A phenylalanine on a helix, with a leucine beside it and a proline one turn along, marks the site addressed here on a helix-turn-helix transcriptional regulator from Streptomyces. The binder is a nanobody (VHH) of 120 residues. Every structure and outcome below is computed, not measured.

Target sequence: MRPSASPYCPYCKLGEPERWDNETEWIRQGFLRIPDLTDRELEMFKEMTCGPSNEELGKRLGMTVRTVKFHLENMRGKLGGLSRVQTCLLAVHHRIATCPAGHV

Starting nanobody: DVQLVESGGGLVQAGGSLRLSCAASGFTFDDYLMYWGRQAPGKGREWVSFIDFRSIMIAYASSVKGRFTISRDNAKNTLYLQMNNLKPEDTALYYCAKISRSPSERRISWGQGTQVTVSS

Numbering runs sequentially along each chain, without an antibody scheme. All substitutions are in the binder, and each candidate is compared with the reference, the best design so far.

Q: Arg101 in CDR3 rests against the target's Pro100. What does p.Arg101Thr do?

A: Predicted binding is improved, and this candidate becomes the reference. Thr101 touches target His94 and hydrogen-bonds through its backbone to target Lys46. A short, uncharged side chain probably sits more easily near that lysine.

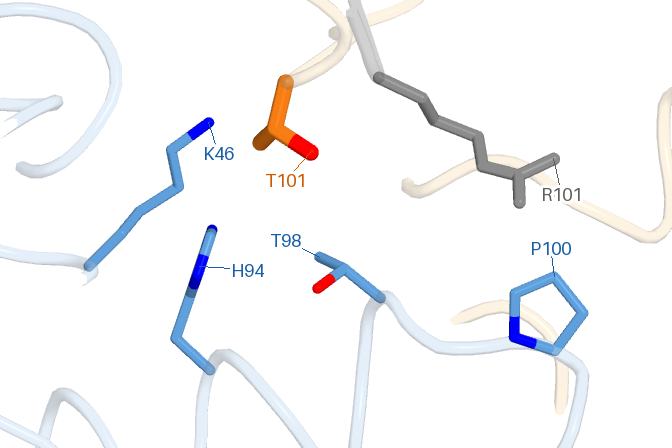
The p.Arg101Thr site, with the old side chain gray, the new one orange, and target Lys46, His94, Thr98 and Pro100 blue. These views use one predicted model apiece and draw its polar contacts as dashes; the text follows the consensus of the predictions, so the two can differ.

Q: Phe53 in CDR2 lies against target Ala97. How does p.Phe53Glu fare?

A: It comes out far behind in the prediction, with no reliable binding pose. A likely reason is the cost of stripping water from a carboxylate to place it against a nonpolar surface.

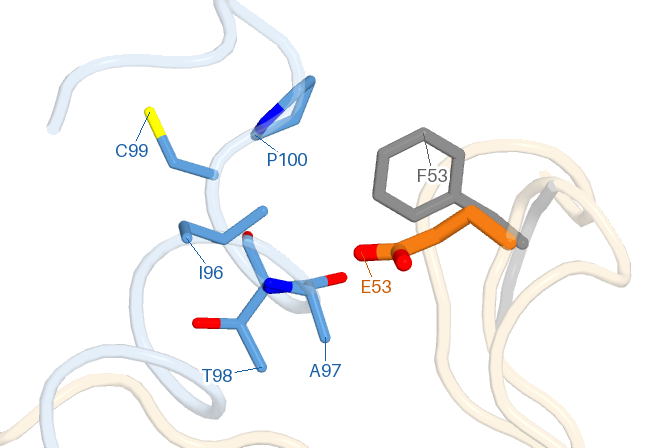
The p.Phe53Glu variant, overlaid on the reference pose beside target Ile96 through Pro100.

Q: Tyr32 in CDR1 has no consistent target contact, while Met57 in CDR2 touches target Ile27 and Phe31. What follows from p.Tyr32His/p.Met57Ile?

A: Predicted binding is reduced. His32 also lacks a partner, and Ile57 keeps Phe31 but loses Ile27. The branched side chain may lack methionine's reach, though either substitution could be responsible.

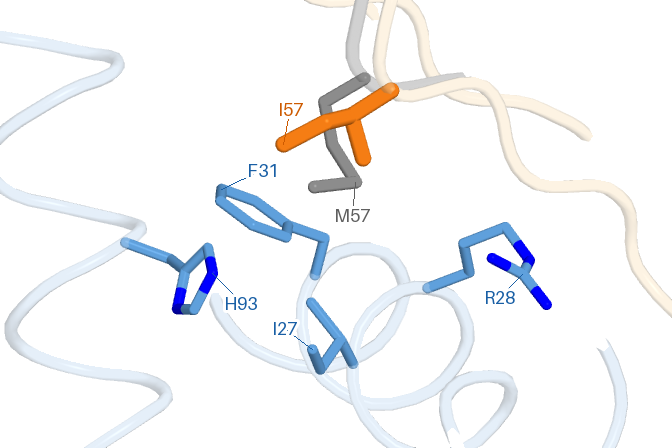
The p.Met57Ile site, with target Ile27, Arg28, Phe31 and His93.

Q: Leu33 in CDR1 meets target Ala97 and Thr98, and binder Phe53 shares Ala97. What about p.Leu33Trp/p.Phe53Leu?

A: The pair is predicted to be neutral and is not kept. Trp33 adds target Phe31 and His94, while Leu53 only grazes Ala97. Binder Asp31 leaves target Pro100, and binder Met57 shifts from target Ile27 to Arg28. Gains and losses may cancel.

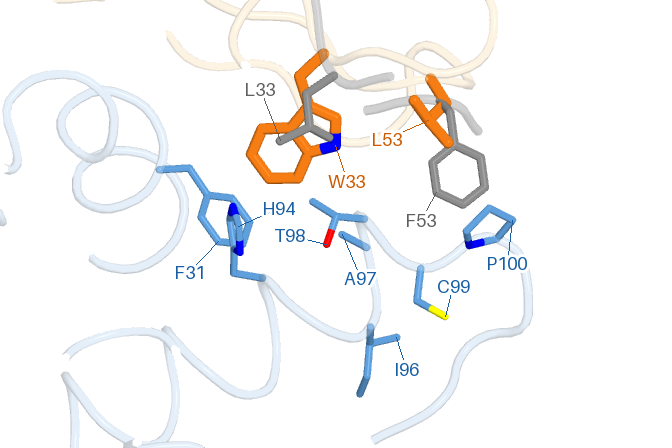
The p.Leu33Trp/p.Phe53Leu sites, with target Phe31, His94 and Ile96 through Pro100.

Q: Phe50 in CDR2 contacts target Phe31 and Leu32, and binder Phe53 covers target Ala97. What happens with p.Phe50Leu/p.Phe53Gly?

A: This candidate is far inferior by the score, and its placement on the target is uncertain. Losing both rings probably removes too much hydrophobic surface, but their separate costs are unknown.

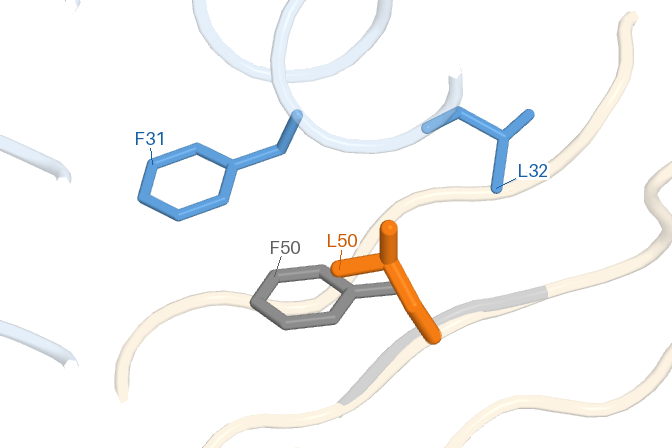
The p.Phe50Leu substitution, overlaid on the reference pose beside target Phe31 and Leu32.

Q: Take the same two phenylalanines, facing target Phe31, Leu32 and Ala97. How does p.Phe50Ile/p.Phe53Trp compare?

A: Predicted binding is greatly reduced, again without a dependable pose. Both replacements are hydrophobic, which suggests that shape also matters at one or both positions.

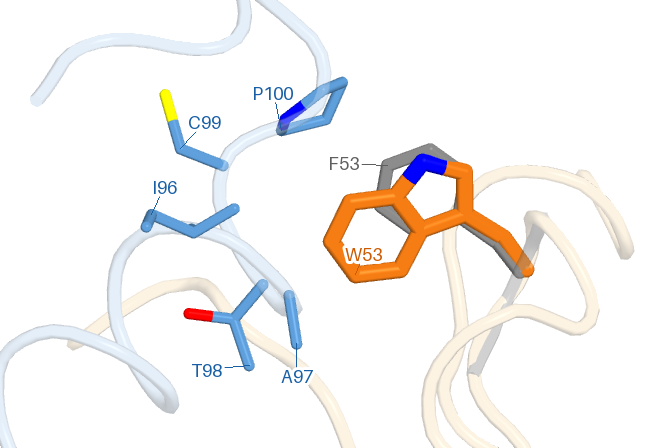
The p.Phe53Trp substitution, overlaid on the reference pose beside target Ile96 through Pro100.

Q: Arg107 in CDR3 forms a salt bridge with target Asp39, hydrogen-bonds to the target backbone at Ile34 and Leu37, and touches Leu42. What does p.Arg107Ser bring?

A: It is predicted to be deleterious. Ser107 holds no lasting contact. Binder Thr101 gains target Thr98 but loses its bond to Lys46, and binder Met57 loses target Ile27. Serine presumably lacks the length and charge this spot calls for.

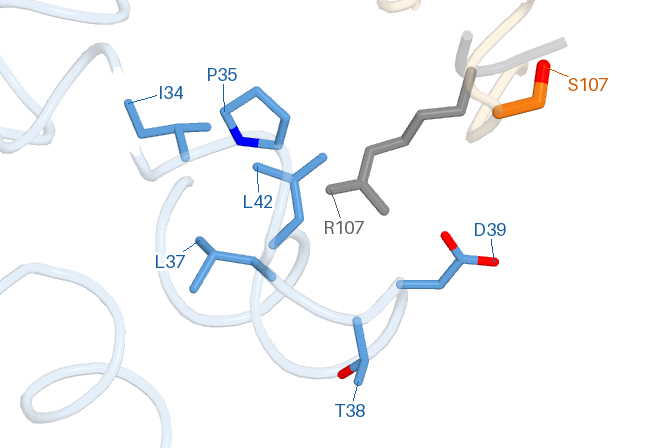
The p.Arg107Ser site, with target Ile34, Leu37, Asp39 and Leu42.

Q: Binder Leu33 still sits against target Ala97 and Thr98. Where does p.Leu33Ala land?

A: It comes out far ahead in the prediction and joins Thr101 in the reference. Ala33 only brushes those residues, but binder Asp52 now reaches Ala97 and Thr101 settles against target Lys46, although binder Met57 loses target Ile27. Alanine may let neighboring residues seat better. Size alone is an incomplete explanation, since bulky Trp33 is tolerated alongside Leu53.

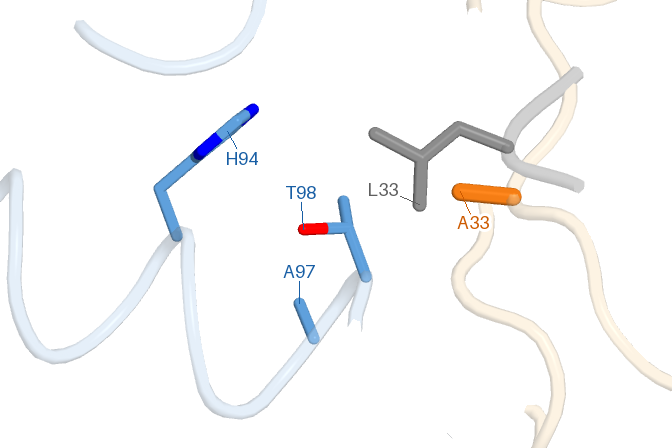
The p.Leu33Ala site, with target His94, Ala97 and Thr98.

Q: In this reference, Arg107 retains its contacts with target Ile34, Leu37, Asp39 and Leu42. What is the effect of p.Arg107Ala?

A: The candidate is inferior by the score. Ala107 has no steady partner. Binder Phe50 gains target Ala97, and binder Thr101 trades packing against target Lys46 for Thr98. As with serine, losing arginine's polar network is the likely cost.

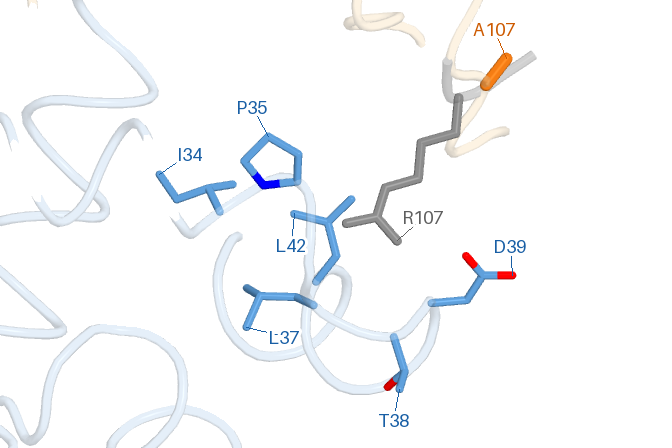
The p.Arg107Ala site, with target Ile34, Leu37, Asp39 and Leu42.

Q: Tyr35 in CDR1 hydrogen-bonds to the backbone of target Phe31 and touches Leu32 and Pro35, while Asp52 in CDR2 meets target Ala97. What comes of p.Tyr35Met/p.Asp52Val?

A: The pair is predicted to be strongly deleterious, and no trustworthy pose emerges. Methionine cannot replace tyrosine's hydroxyl, a plausible cause, but the valine may contribute too.

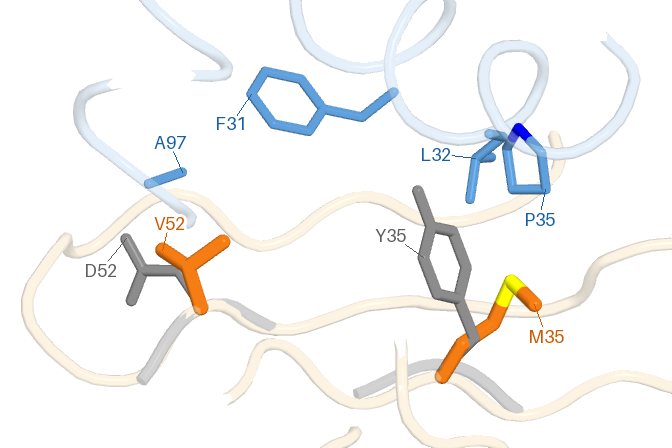
The p.Tyr35Met/p.Asp52Val variant, overlaid on the reference pose beside target Phe31, Leu32, Pro35 and Ala97.

Q: Ile99 and Ile108 in CDR3 each lightly touch target Pro35. How does p.Ile99Tyr/p.Ile108Phe do?

A: It is superior by the score, and both substitutions enter the reference. Tyr99 hydrogen-bonds to target His94 and lies against it and Thr98, while Phe108 rests on Pro35. Binder Thr101 also contacts His94, though framework Trp47 loses its bond to target Asp36. The rings probably fill space that the isoleucines leave open, but neither can be credited alone.

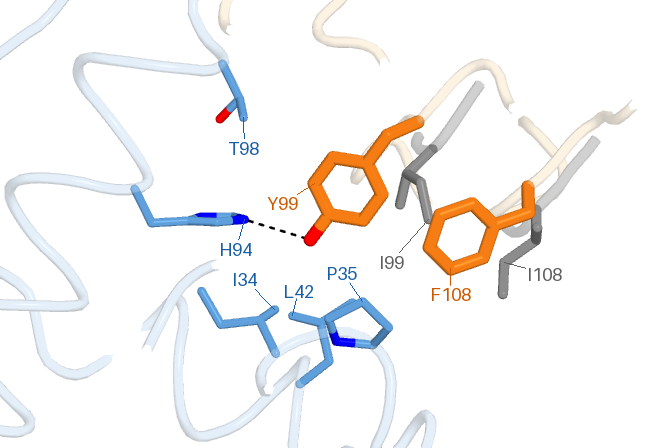
The p.Ile99Tyr/p.Ile108Phe sites, with target Pro35, His94 and Thr98.

Q: Binder Phe50 now spans target Phe31 and Ala97, and binder Asp52 also touches Ala97. What results from p.Phe50Ile/p.Asp52Val?

A: Predicted binding is sharply reduced. Ile50 keeps only Phe31, Val52 stays on Ala97, and binder Met57 gains target Arg28. The unaltered binder Phe53 loses target Ala97, Thr98 and Cys99, suggesting that the pair displaces this part of CDR2.

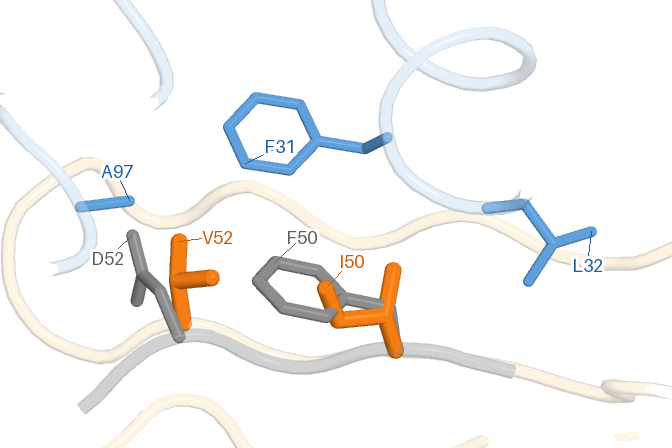
The p.Phe50Ile/p.Asp52Val sites, with target Phe31, Leu32 and Ala97.

Q: Binder Tyr99 engages target His94 and Thr98, and Pro103 in CDR3 skims target Lys46. What about p.Tyr99Gly/p.Pro103Glu?

A: This candidate comes out behind in the prediction. Neither new residue keeps a target contact, and binder Arg107 loses a bond to the backbone of target Thr38. The missing ring may explain this, as may a more flexible loop.

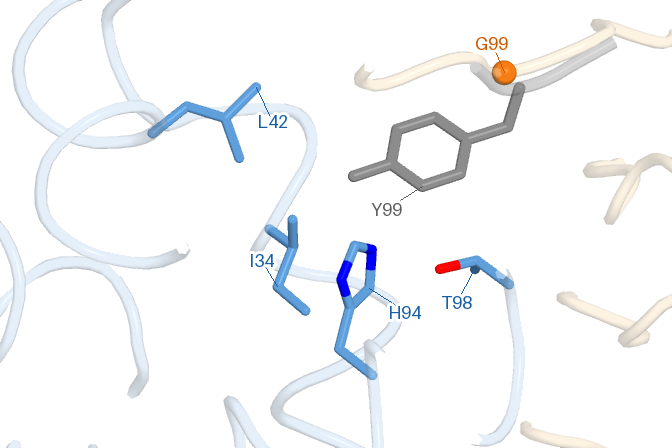
The p.Tyr99Gly site, with target Ile34, Leu42, His94 and Thr98.

Q: Binder Phe53 now lies along target Ala97, Thr98, Cys99 and Pro100. What does p.Phe53Tyr do?

A: Predicted binding is essentially unchanged, so phenylalanine stays. Tyr53 hydrogen-bonds to the Cys99 backbone but loses Thr98, and binder Arg54 loses its bond to the backbone of target Ile96. The exchange appears roughly even.

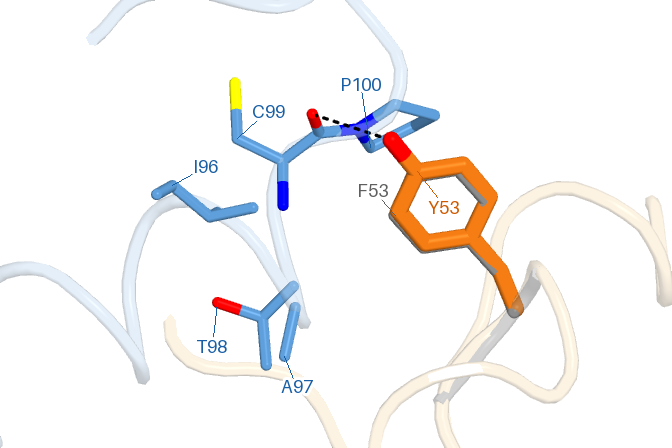
The p.Phe53Tyr site, with target Ile96 through Pro100.

Q: Ala59 in CDR2 touches target Arg28 and Leu32. How does p.Ala59Ser fare?

A: It is predicted to be neutral, and the reference stands. Ser59 keeps both contacts and bonds to the Arg28 backbone, while binder Arg54 loses its bond to target Ile96. Serine seems small enough to fit, and its new bond may merely replace one with water.

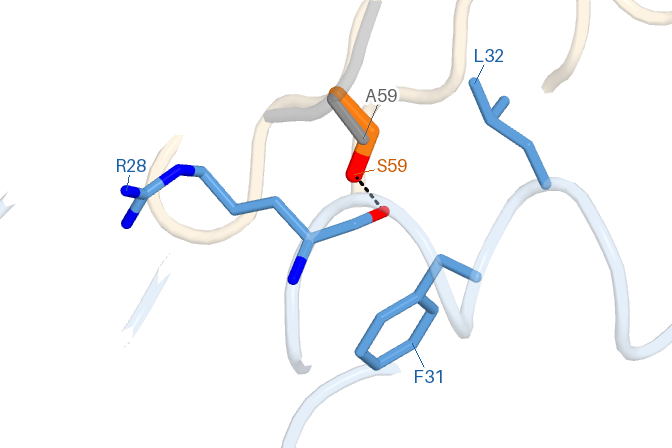
The p.Ala59Ser site, with target Arg28, Phe31 and Leu32.

Q: With binder Ala59 still against target Arg28 and Leu32, what follows from p.Ala59Asp?

A: By the score, it is inferior. Asp59 touches Arg28 and bonds to the backbone of target Gln29, but it loses Leu32 and shows no salt bridge. Partly burying an unpaired charge probably costs more than the bond returns.

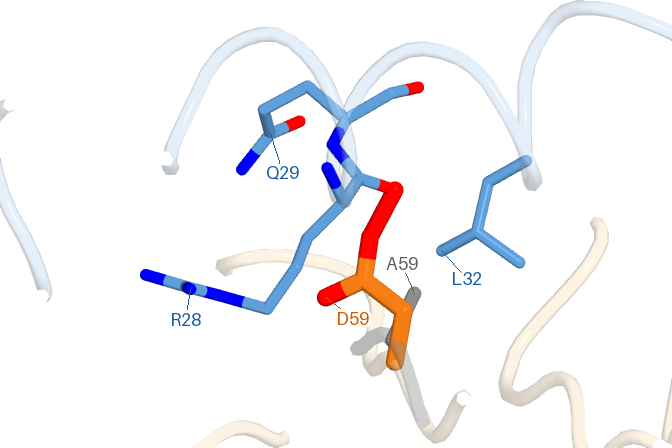
The p.Ala59Asp site, with target Arg28, Gln29 and Leu32.

The best design overall carries p.Leu33Ala/p.Ile99Tyr/p.Arg101Thr/p.Ile108Phe. It comes out far ahead of the starting nanobody in the prediction, with a confidently modelled interface.

Final nanobody: DVQLVESGGGLVQAGGSLRLSCAASGFTFDDYAMYWGRQAPGKGREWVSFIDFRSIMIAYASSVKGRFTISRDNAKNTLYLQMNNLKPEDTALYYCAKYSTSPSERRFSWGQGTQVTVSS

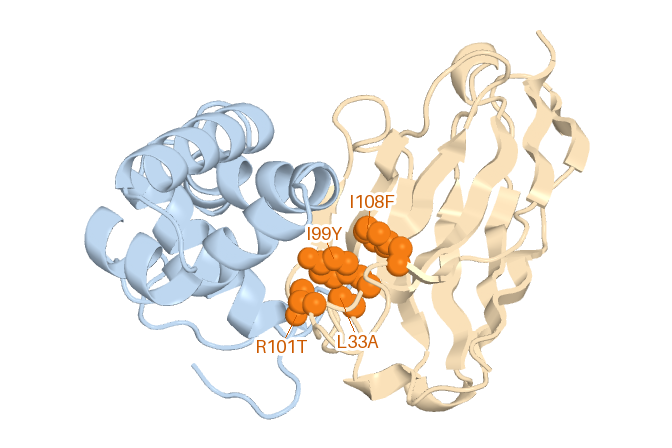
The whole final complex, with the target pale blue, the binder pale orange, and side chains that differ from the start as orange spheres.

For this target, the predictions favor aromatic side chains over Phe31, Pro35 and the stretch from His94 to Pro100. The binder supplies Tyr35, Phe50, phenylalanine or tyrosine at 53, and Tyr99 with Phe108, although only position 53 among these is tested singly. Around the rings, the predictions prefer alanine at binder position 33, alanine or serine at 59, threonine over arginine at 101, and arginine at 107 to reach target Asp39 and the nearby backbone. They disfavor acidic residues at binder positions 53 and 59, short side chains at 107, and the tested combinations that remove a ring from 35, 50 or 99.